User: The target is a predicted ribbon-helix-helix DNA-binding protein from Rhodobacterales.

Target sequence: MTDARPRKRSLTLHGHRTSVSLEEAFWTAFVDMARAKGLSINALAAQIDRDRGVSAGLASAIRVAVLRDLQQMADDPRRDDGDRSGR

Starting antibody Fv: VH: QVQLVQSGAEVKKPGSSVKVSCKASGGTFRVSLISWVRQAPGQGLEYLGWIITDFGLTKYNEKFKGRVTITADKSTSTAYMELSSLRSEDTAVYYCARDYVYYTPDEPGKEYWGQGTMVTVSS VL: DVVMTQSPLSLPVTLGQPASISCRSSQSLQDSDGNSYVYWFQQRPGQSPRRLIYKASERISGVPDRFSGSGSGTDFTLKISRVEAEDVGVYYCMQNFEFPRTFGQGTKLEIK

A model of the two together, with the target as the first chain:
């Protein structure tokens, strides 16, 4: 991917601090994704945490969610909208 | 400020390949999409395909079936478009254009273009 | 592929007068929500293309308000209310409703 190593990223889930190790590219995409949906990074992380399967760690679940969303958004004609209703 | 700088003009023979580079600088730390478009002399614009540079995800116009390859080198912030089996009708100015995958209210529909690279295919 | 057809292909205009460019698509570019995925570009002499209008009628930030877009379905129009010297160039419509993006042939605007 890049020569950048995963870096520790701080999140707050359900009132508790936690951390995930994410590469810069995945973190950047995750932050962009949250902004486009009108969510804080903590809110998006909580959504992903709620929706993930029992076998996946949170960092892995975030990477999967990011990749799926990128593939969907790249072909979505509506991505040219600057405001996706704050979602 | 985002800037896209493309490699210099090329003269190629039919049947060969050309690889045009597009180096991005400036801008924010946002997920980027690079598109490639060409313009034959005195003619309109034709879309070749795109890449999401940090992830290497690509899509190509089927018109160029198997002749176009778009790649990126994240360490140098450079995207590449390679067109193989060149024909005289591939003579054109080739442009790269940068978009964000996720737009914000302050940047709706905005994109940035390179200066263009003239590729001439002649015997 | 969606075919985009522009008219006129050459548009000489007197400075200060209005200009109108038409674009017709080979199929509807309108989704179920009523949005039309048509874009207008300006290419000044010797320059790269520049996006002016997105989604048929939405002006890009920094584009003068004398430029306006309209239309829906298959018929779209770019209007310049009062042509200025810096408006000389070629104008293209483009659809982004279905991949690949496709462009009209271009309309060359000149001051006569």
């Amino acid at each position: 991917m890049t020569d950048a190593r995963p870096r520790k990223r701080s999140l707050t889930l359900h009132g508790h601090r936690t951390s995930v190790s994410l590469e810069e590219a995945f973190w950047t995409a995750f932050v962009d994704m949250a902004r486009a949906k009108g969510l804080s990074i903590n809110a998006l992380a909580a959504q992903i945490d709620r929706d993930r399967g029992v076998s996946a760690g949170l960092a892995s679940a975030i990477r999967v969610a990011v990749l799926r969303d990128l593939q969907q958004m790249a072909d979505d004609p509506r991505r040219d909208d600057g405001d996706r209703s704050g979602r | 400020q985002v800037q896209l700088v493309q490699s210099g003009a090329e003269v190629k023979k039919p049947g060969s390949s050309v690889k045009v580079s597009c180096k991005a600088s400036g801008g924010t730390f946002r997920v980027s999409l690079i598109s490639w478009v060409r313009q034959a002399p005195g003619q309109g614009l034709e879309y070749l395909g795109w890449i999401i540079t940090d992830f290497g995800l690509t899509k190509y116009n089927e018109k160029f079936k198997g002749r176009v390859t778009i790649t990126a080198d994240k360490s140098t912030s450079t995207a590449y478009m390679e067109l193989s089996s060149l024909r005289s009708e591939d003579t054109a100015v080739y442009y790269c254009a940068r978009d964000y995958v996720y737009y914000t209210p302050d940047e709706p529909g905005k994109e940035y273009w390179g200066q263009g690279t003239m590729v001439t295919v002649s015997s | 592929d969606v075919v985009m057809t522009q008219s006129p292909l050459s548009l000489p205009v007197t400075l200060g007068q209005p200009a109108s460019i038409s674009c017709r698509s080979s199929q509807s570019l309108q989704d179920s929500d009523g949005n039309s995925y048509v874009y207008w570009f300006q290419q000044r002499p010797g320059q790269s293309p520049r996006r002016l209008i997105y989604k048929a009628s939405e002006r890009i930030s920094g584009v003068p308000d004398r430029f306006s877009g309209s239309g829906s379905g298959t018929d779209f129009t770019l209007k310049i209310s009062r042509v200025e010297a810096e408006d000389v160039g070629v104008y293209y419509c483009m659809q982004n409703f279905e991949f690949p993006r496709t462009f009209g042939q271009g309309t060359k605007l000149e001051i006569k």

Every structure and every verdict on binding here comes from prediction, not measurement.

Numbering each chain sequentially, what happens with H:aspartate 99 to serine, H:proline 108 to arginine and L:glutamine 30 to valine?

Expert: None of the original residues touches the target consistently. The mutant ranks about level with the starting design, which remains the parent. The new side chains find no lasting contacts either. The pose shifts, bringing L:Asn96 against target Pro77 and taking H:Asp54 off target Ala25.

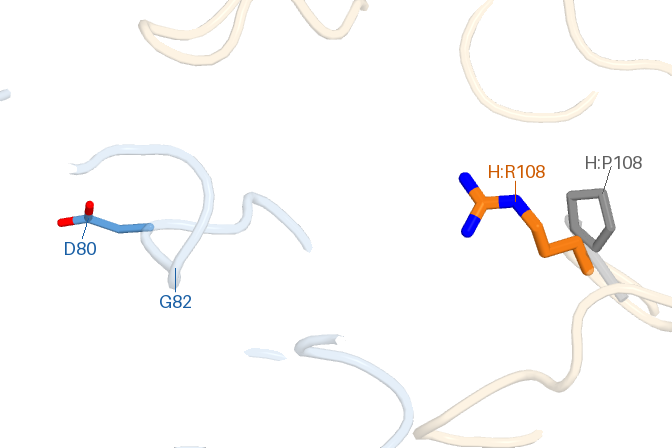
H:proline 108 to arginine beside target Asp80 and Gly82, with the old side chain gray, the new one orange and the target blue. Dashes in these pictures mark polar contacts in a single prediction; a bond that most other predictions lack is treated as absent in the text.

User: What about H:aspartate 99 to valine?

Expert: H:Asp99 has no stable target partner in this parent, and the mutation is predicted to be neutral. Valine gains no partner, while a shift in pose costs H:Val31 its backbone hydrogen bond to target Asp32. The charge seems dispensable in this design, and the parent stays.

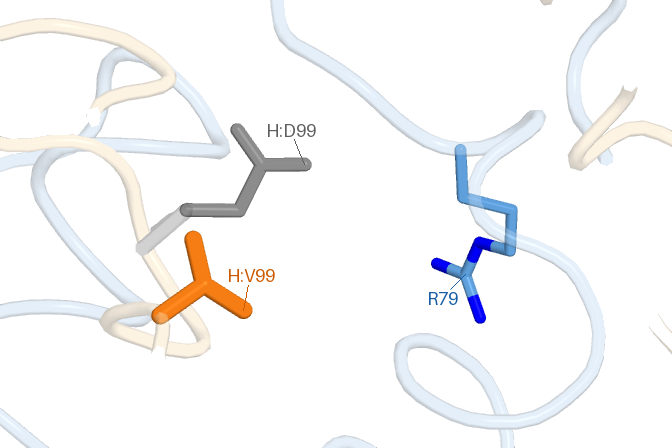
H:aspartate 99 to valine, shown with target Arg79.

User: And H:tyrosine 102 to methionine?

Expert: This CDR-H3 tyrosine lies against the target's helices at Asp32, Met33, Ala36, Asp69, Leu70 and Met73, and hydrogen-bonds to Asp69. The mutant ranks about the same and is not kept. In a shifted pose, methionine meets target Leu70, Met73 and Ala74. Its long, flexible side chain probably covers enough hydrophobic surface to stand in for the ring.

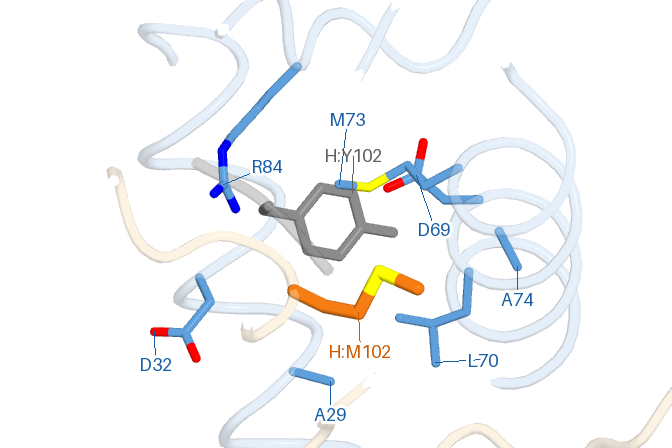
H:tyrosine 102 to methionine among target Asp69, Leu70, Met73 and Ala74.

User: How about H:leucine 33 to glutamate, H:aspartate 99 to tyrosine and H:proline 105 to asparagine?

Expert: H:Leu33 grazes target Ala74, and the others make no persistent contact. The combination is expected to reduce affinity and is dropped. H:Glu33 and H:Tyr99 find no partner, H:Asn105 brushes target Ser85, and H:Phe55 leaves target Leu67. A charge beside nonpolar surface may be costly, but no mutation is isolated.

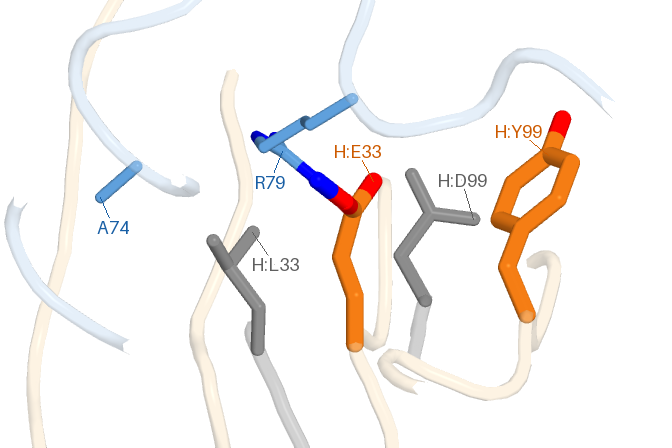
H:leucine 33 to glutamate and H:aspartate 99 to tyrosine, with target Ala74 and Arg79.

User: What follows from H:phenylalanine 29 to leucine, H:phenylalanine 55 to valine and L:arginine 101 to glutamate?

Expert: H:Phe55, in CDR-H2, nestles among target Ala25, Phe26, Ala29, Leu67 and Leu70. H:Phe29 skims target Thr28 and Asp32, and L:Arg101 has no regular contact. This mutant ranks far worse and cannot be placed reliably on the target. Losing the ring at H:55 plausibly contributes, though the other mutations could too.

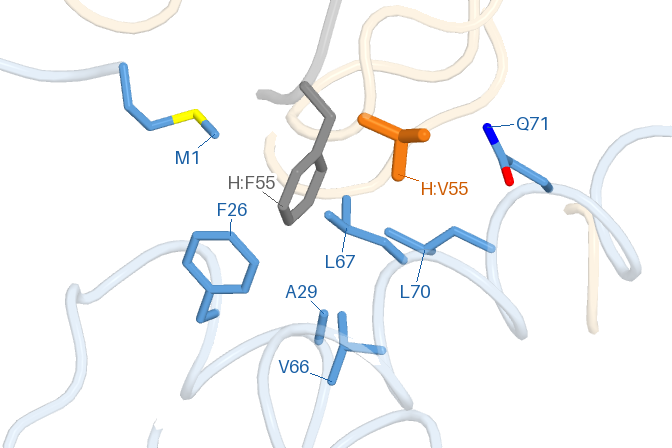
H:phenylalanine 55 to valine, overlaid on the parent's pose, with target Phe26, Ala29, Leu67 and Leu70.

User: And H:phenylalanine 55 to valine alone?

Expert: Taking just this ring out of its hydrophobic patch is predicted to be deleterious, though less severely. The pose shifts, and valine reaches only target Phe26 and Leu70, so it is probably too small to fill the site. The other mutations likely added to the previous loss. The starting design is still the parent.

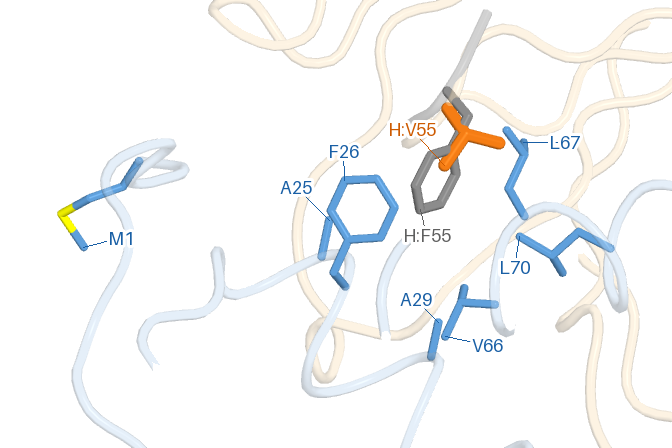
H:phenylalanine 55 to valine among target Ala25, Phe26, Ala29, Leu67 and Leu70.

User: What about H:phenylalanine 29 to tyrosine, H:serine 32 to tyrosine and H:proline 108 to arginine?

Expert: Of these, only H:Phe29 meets the target, lightly, at Thr28 and Asp32. The mutant ranks better and becomes the parent. H:Tyr29 settles against target Thr28, H:Arg108 reaches target Gly82, and H:Tyr32 has no lasting contact. Elsewhere, H:Trp50 gains a hydrogen bond to target Asp75, while H:Val31 loses its backbone bond to target Asp32. Broader contact may explain the gain, but no single mutation can take the credit.

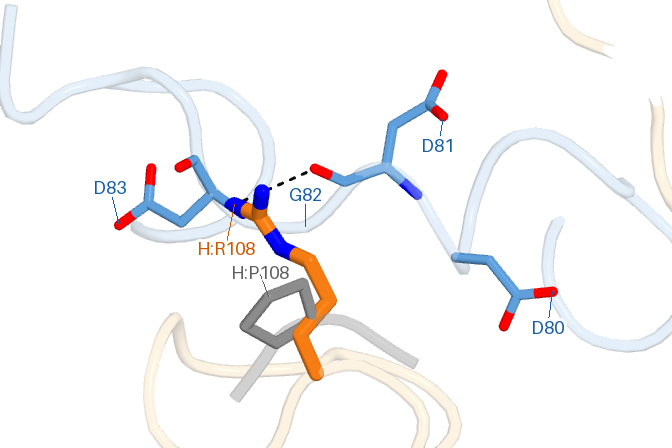
H:proline 108 to arginine beside target Asp80, Asp81, Gly82 and Asp83.

User: What does L:phenylalanine 97 to leucine do?

Expert: This CDR-L3 residue only brushes target Pro77. The mutation is expected to reduce affinity and is not kept. Leucine brushes the same proline, so the contacts do not explain the loss.

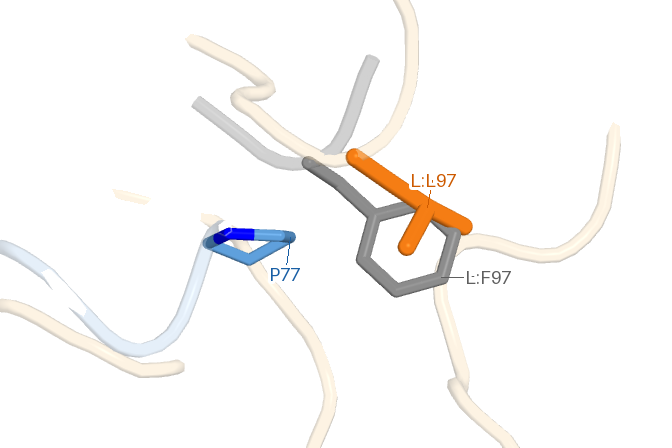
L:phenylalanine 97 to leucine beside target Pro77.

User: And H:tyrosine 102 to asparagine?

Expert: The tyrosine still spans the target's helices and hydrogen-bonds to its Asp69. The mutation is predicted to be strongly deleterious. Asparagine only grazes target Ala36 and Asp69, and in the shifted pose H:Trp50 and H:Lys59 lose their bonds to target Asp75. A short polar side chain probably cannot cover target Leu70 and Met73 as tyrosine or methionine does.

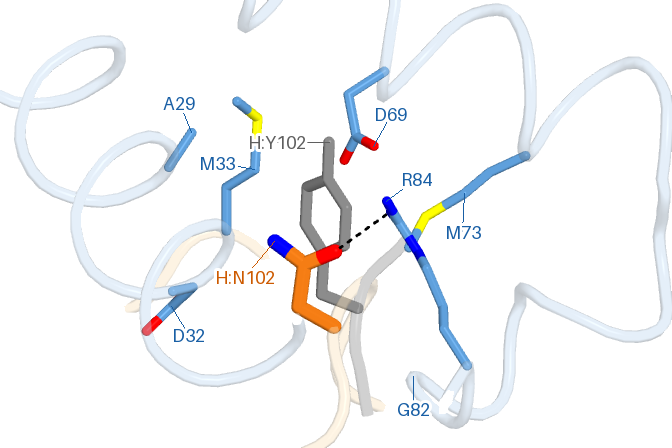
H:tyrosine 102 to asparagine among target Asp32, Met33, Asp69 and Met73.

User: How about H:isoleucine 52 to arginine, H:tyrosine 102 to glycine and L:tyrosine 54 to phenylalanine?

Expert: H:Ile52 rests on target Leu70, part of the surface H:Tyr102 covers, and framework residue L:Tyr54 skims target Asp80. The mutant ranks far worse. No dependable pose emerges, but removing the ring and putting a charge near target Leu70 could both disrupt the hydrophobic contact.

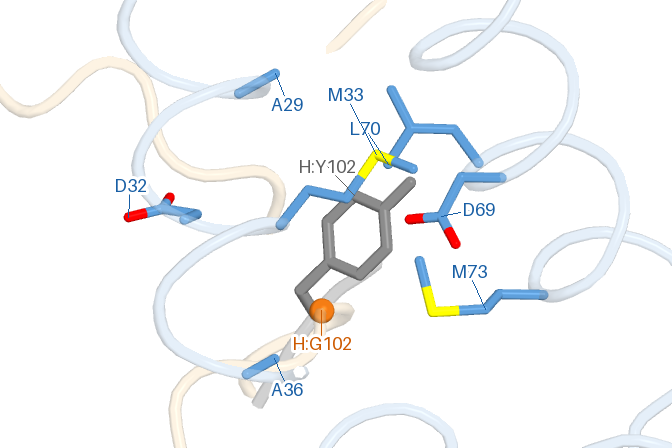
H:tyrosine 102 to glycine, with target Met33, Asp69, Leu70 and Met73.

User: What about H:tyrosine 102 to valine?

Expert: This replaces the same helix-spanning ring and is expected to reduce affinity sharply, so the parent stays. The mutant's position on the target is uncertain. Since methionine is tolerated in the starting design, the site seems to need reach as well as hydrophobicity.

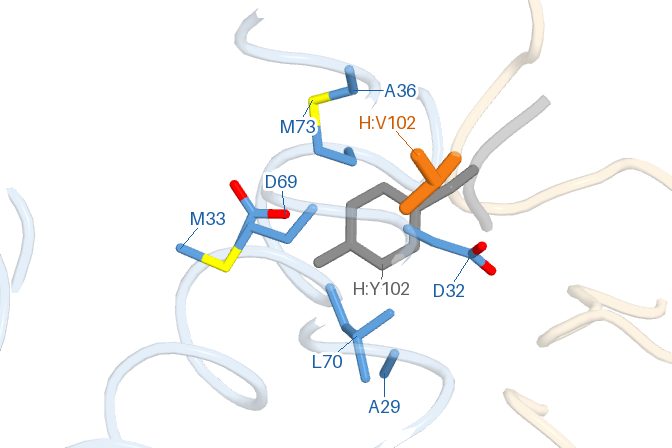
H:tyrosine 102 to valine, with target Met33, Ala36, Leu70 and Met73.

User: And H:lysine 59 to aspartate, L:aspartate 31 to serine and L:asparagine 35 to proline?

Expert: H:Lys59 forms a salt bridge with target Asp75. In CDR-L1, L:Asp31 grazes target Arg78 and L:Asn35 hydrogen-bonds to target Asp81. Together the mutations are predicted to be strongly deleterious. The antibody takes a different pose, with L:Pro35 against target Arg50 and the other new residues disengaged. Reversing the charge facing target Asp75 and removing a hydrogen-bonding side chain probably both disfavor the original pose.

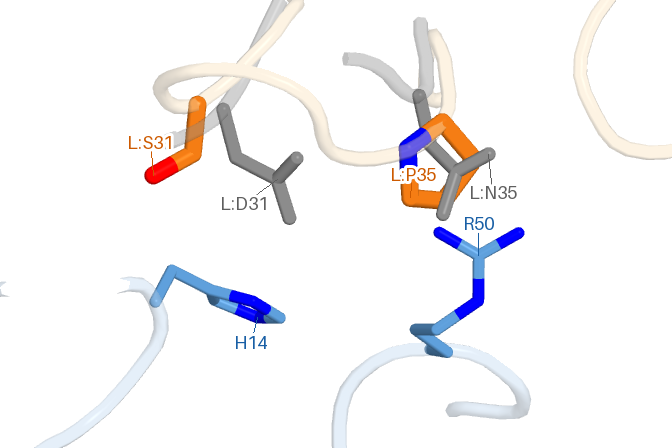
L:asparagine 35 to proline and L:aspartate 31 to serine, with target His14 and Arg50 and the parent overlaid on the mutant's pose.

User: What happens with H:aspartate 99 to proline?

Expert: In the current parent, H:Asp99 makes a salt bridge with target Arg79. The mutant ranks far worse. Proline has no stable contact, the pose shifts, and H:Val101 leaves target Leu70. Serine and valine are tolerated in the starting design, which lacks this bridge, so the cost may reflect the lost bridge, proline's constraint on the CDR-H3 backbone, or both.

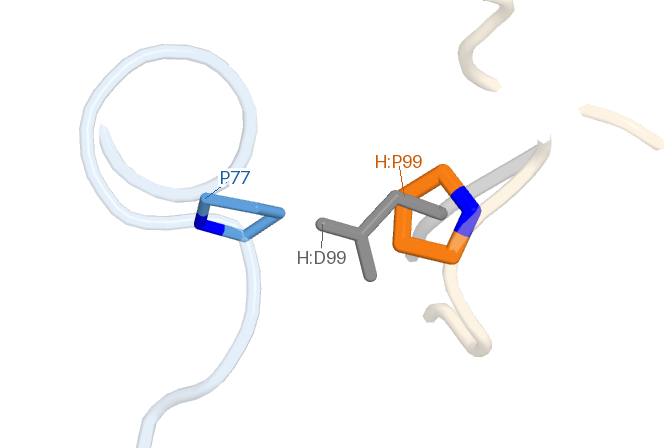
H:aspartate 99 to proline, with target Pro77 and the parent overlaid on the mutant's pose.

User: And H:aspartate 54 to alanine?

Expert: H:Asp54, in CDR-H2, sits against target Ala25. The mutant ranks worse, leaving the parent unchanged. Alanine hardly reaches that residue, and H:Tyr29 loses target Thr28, although H:Val31 regains its backbone hydrogen bond. The shorter side chain may loosen the fit along this helix.

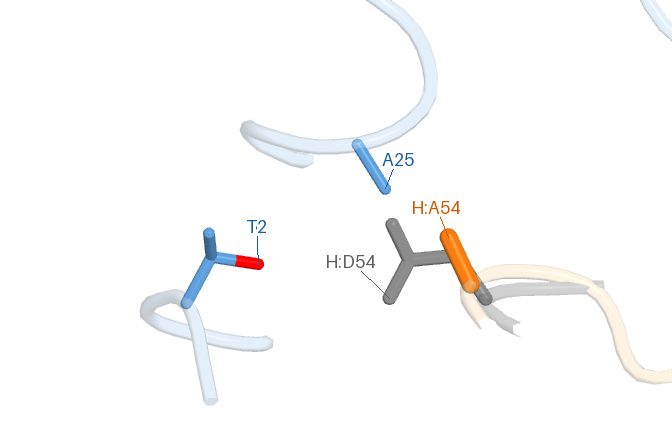
H:aspartate 54 to alanine, with target Thr2 and Ala25.

User: What about H:proline 105 to arginine?

Expert: This CDR-H3 proline lightly touches target Asp83. The mutation is expected to enhance affinity and is carried into the parent. Arginine itself only skims target Gly82 and Asp83, but target Asp80 gains a backbone-to-backbone hydrogen bond with H:Gly109 and a salt bridge with L:Arg51. Positive charge probably suits this acidic stretch, and removing proline may let CDR-H3 adjust.

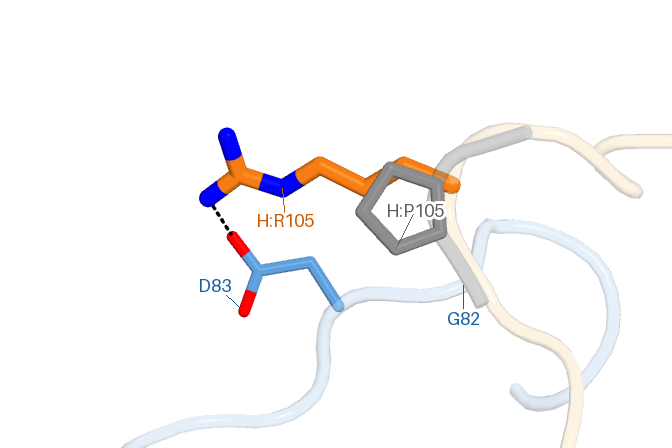
H:proline 105 to arginine beside target Gly82 and Asp83.

User: How does L:phenylalanine 97 to leucine fare in this parent?

Expert: L:Phe97 still just brushes target Pro77. This time the mutation is predicted to be neutral, and the parent stays. Leucine keeps the same light touch, so the contacts do not show why the two parents respond differently.

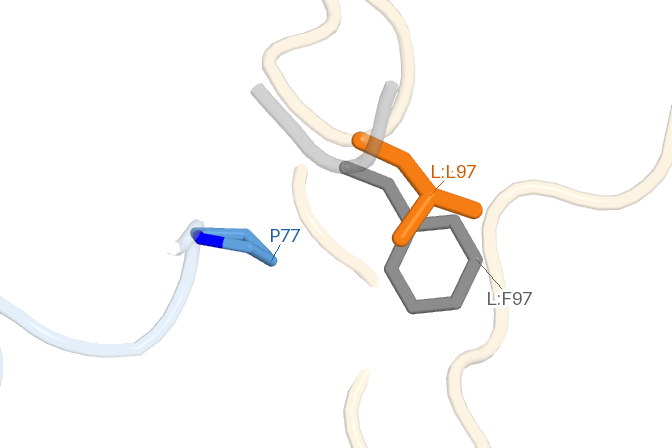
L:phenylalanine 97 to leucine, shown with target Pro77.

User: Which design is best overall, and what does this target want from a binder?

Expert: The best design combines H:phenylalanine 29 to tyrosine, H:serine 32 to tyrosine, H:proline 105 to arginine and H:proline 108 to arginine. It ranks far better than the start, and its interface is predicted with confidence.

Its sequence: VH: QVQLVQSGAEVKKPGSSVKVSCKASGGTYRVYLISWVRQAPGQGLEYLGWIITDFGLTKYNEKFKGRVTITADKSTSTAYMELSSLRSEDTAVYYCARDYVYYTRDERGKEYWGQGTMVTVSS VL: DVVMTQSPLSLPVTLGQPASISCRSSQSLQDSDGNSYVYWFQQRPGQSPRRLIYKASERISGVPDRFSGSGSGTDFTLKISRVEAEDVGVYYCMQNFEFPRTFGQGTKLEIK

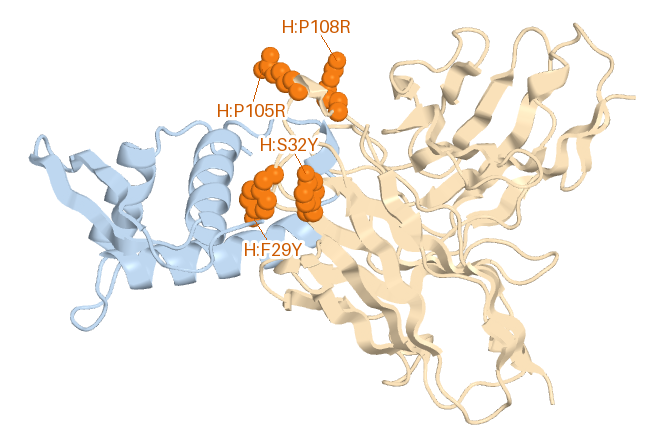
The whole final complex, with the target pale blue, the binder pale orange and side chains that differ from the start as orange spheres.

On the target's helices, the predictions favor large hydrophobic side chains around Leu70. Keep phenylalanine at H:55 and tyrosine at H:102, where methionine is tolerated in the starting design. At H:54, aspartate is preferred to alanine.

Along the target's charged stretch from Asp75 to Asp83, they favor complementary charges: H:Lys59 for its Asp75, H:Asp99 for its Arg79, L:Arg51 for its Asp80 and L:Lys55 for its Asp81, though the light-chain pairings rest on modelled contacts alone. Arginine at H:105 is favored as a single mutation, whereas H:Tyr29, H:Tyr32 and H:Arg108 are supported only as a group.

The predictions argue against short side chains at H:55 or H:102 and against proline at H:99. Less certainly, because the evidence comes from combined mutations, they also disfavor charge at H:33 or H:52 and an acidic residue at H:59.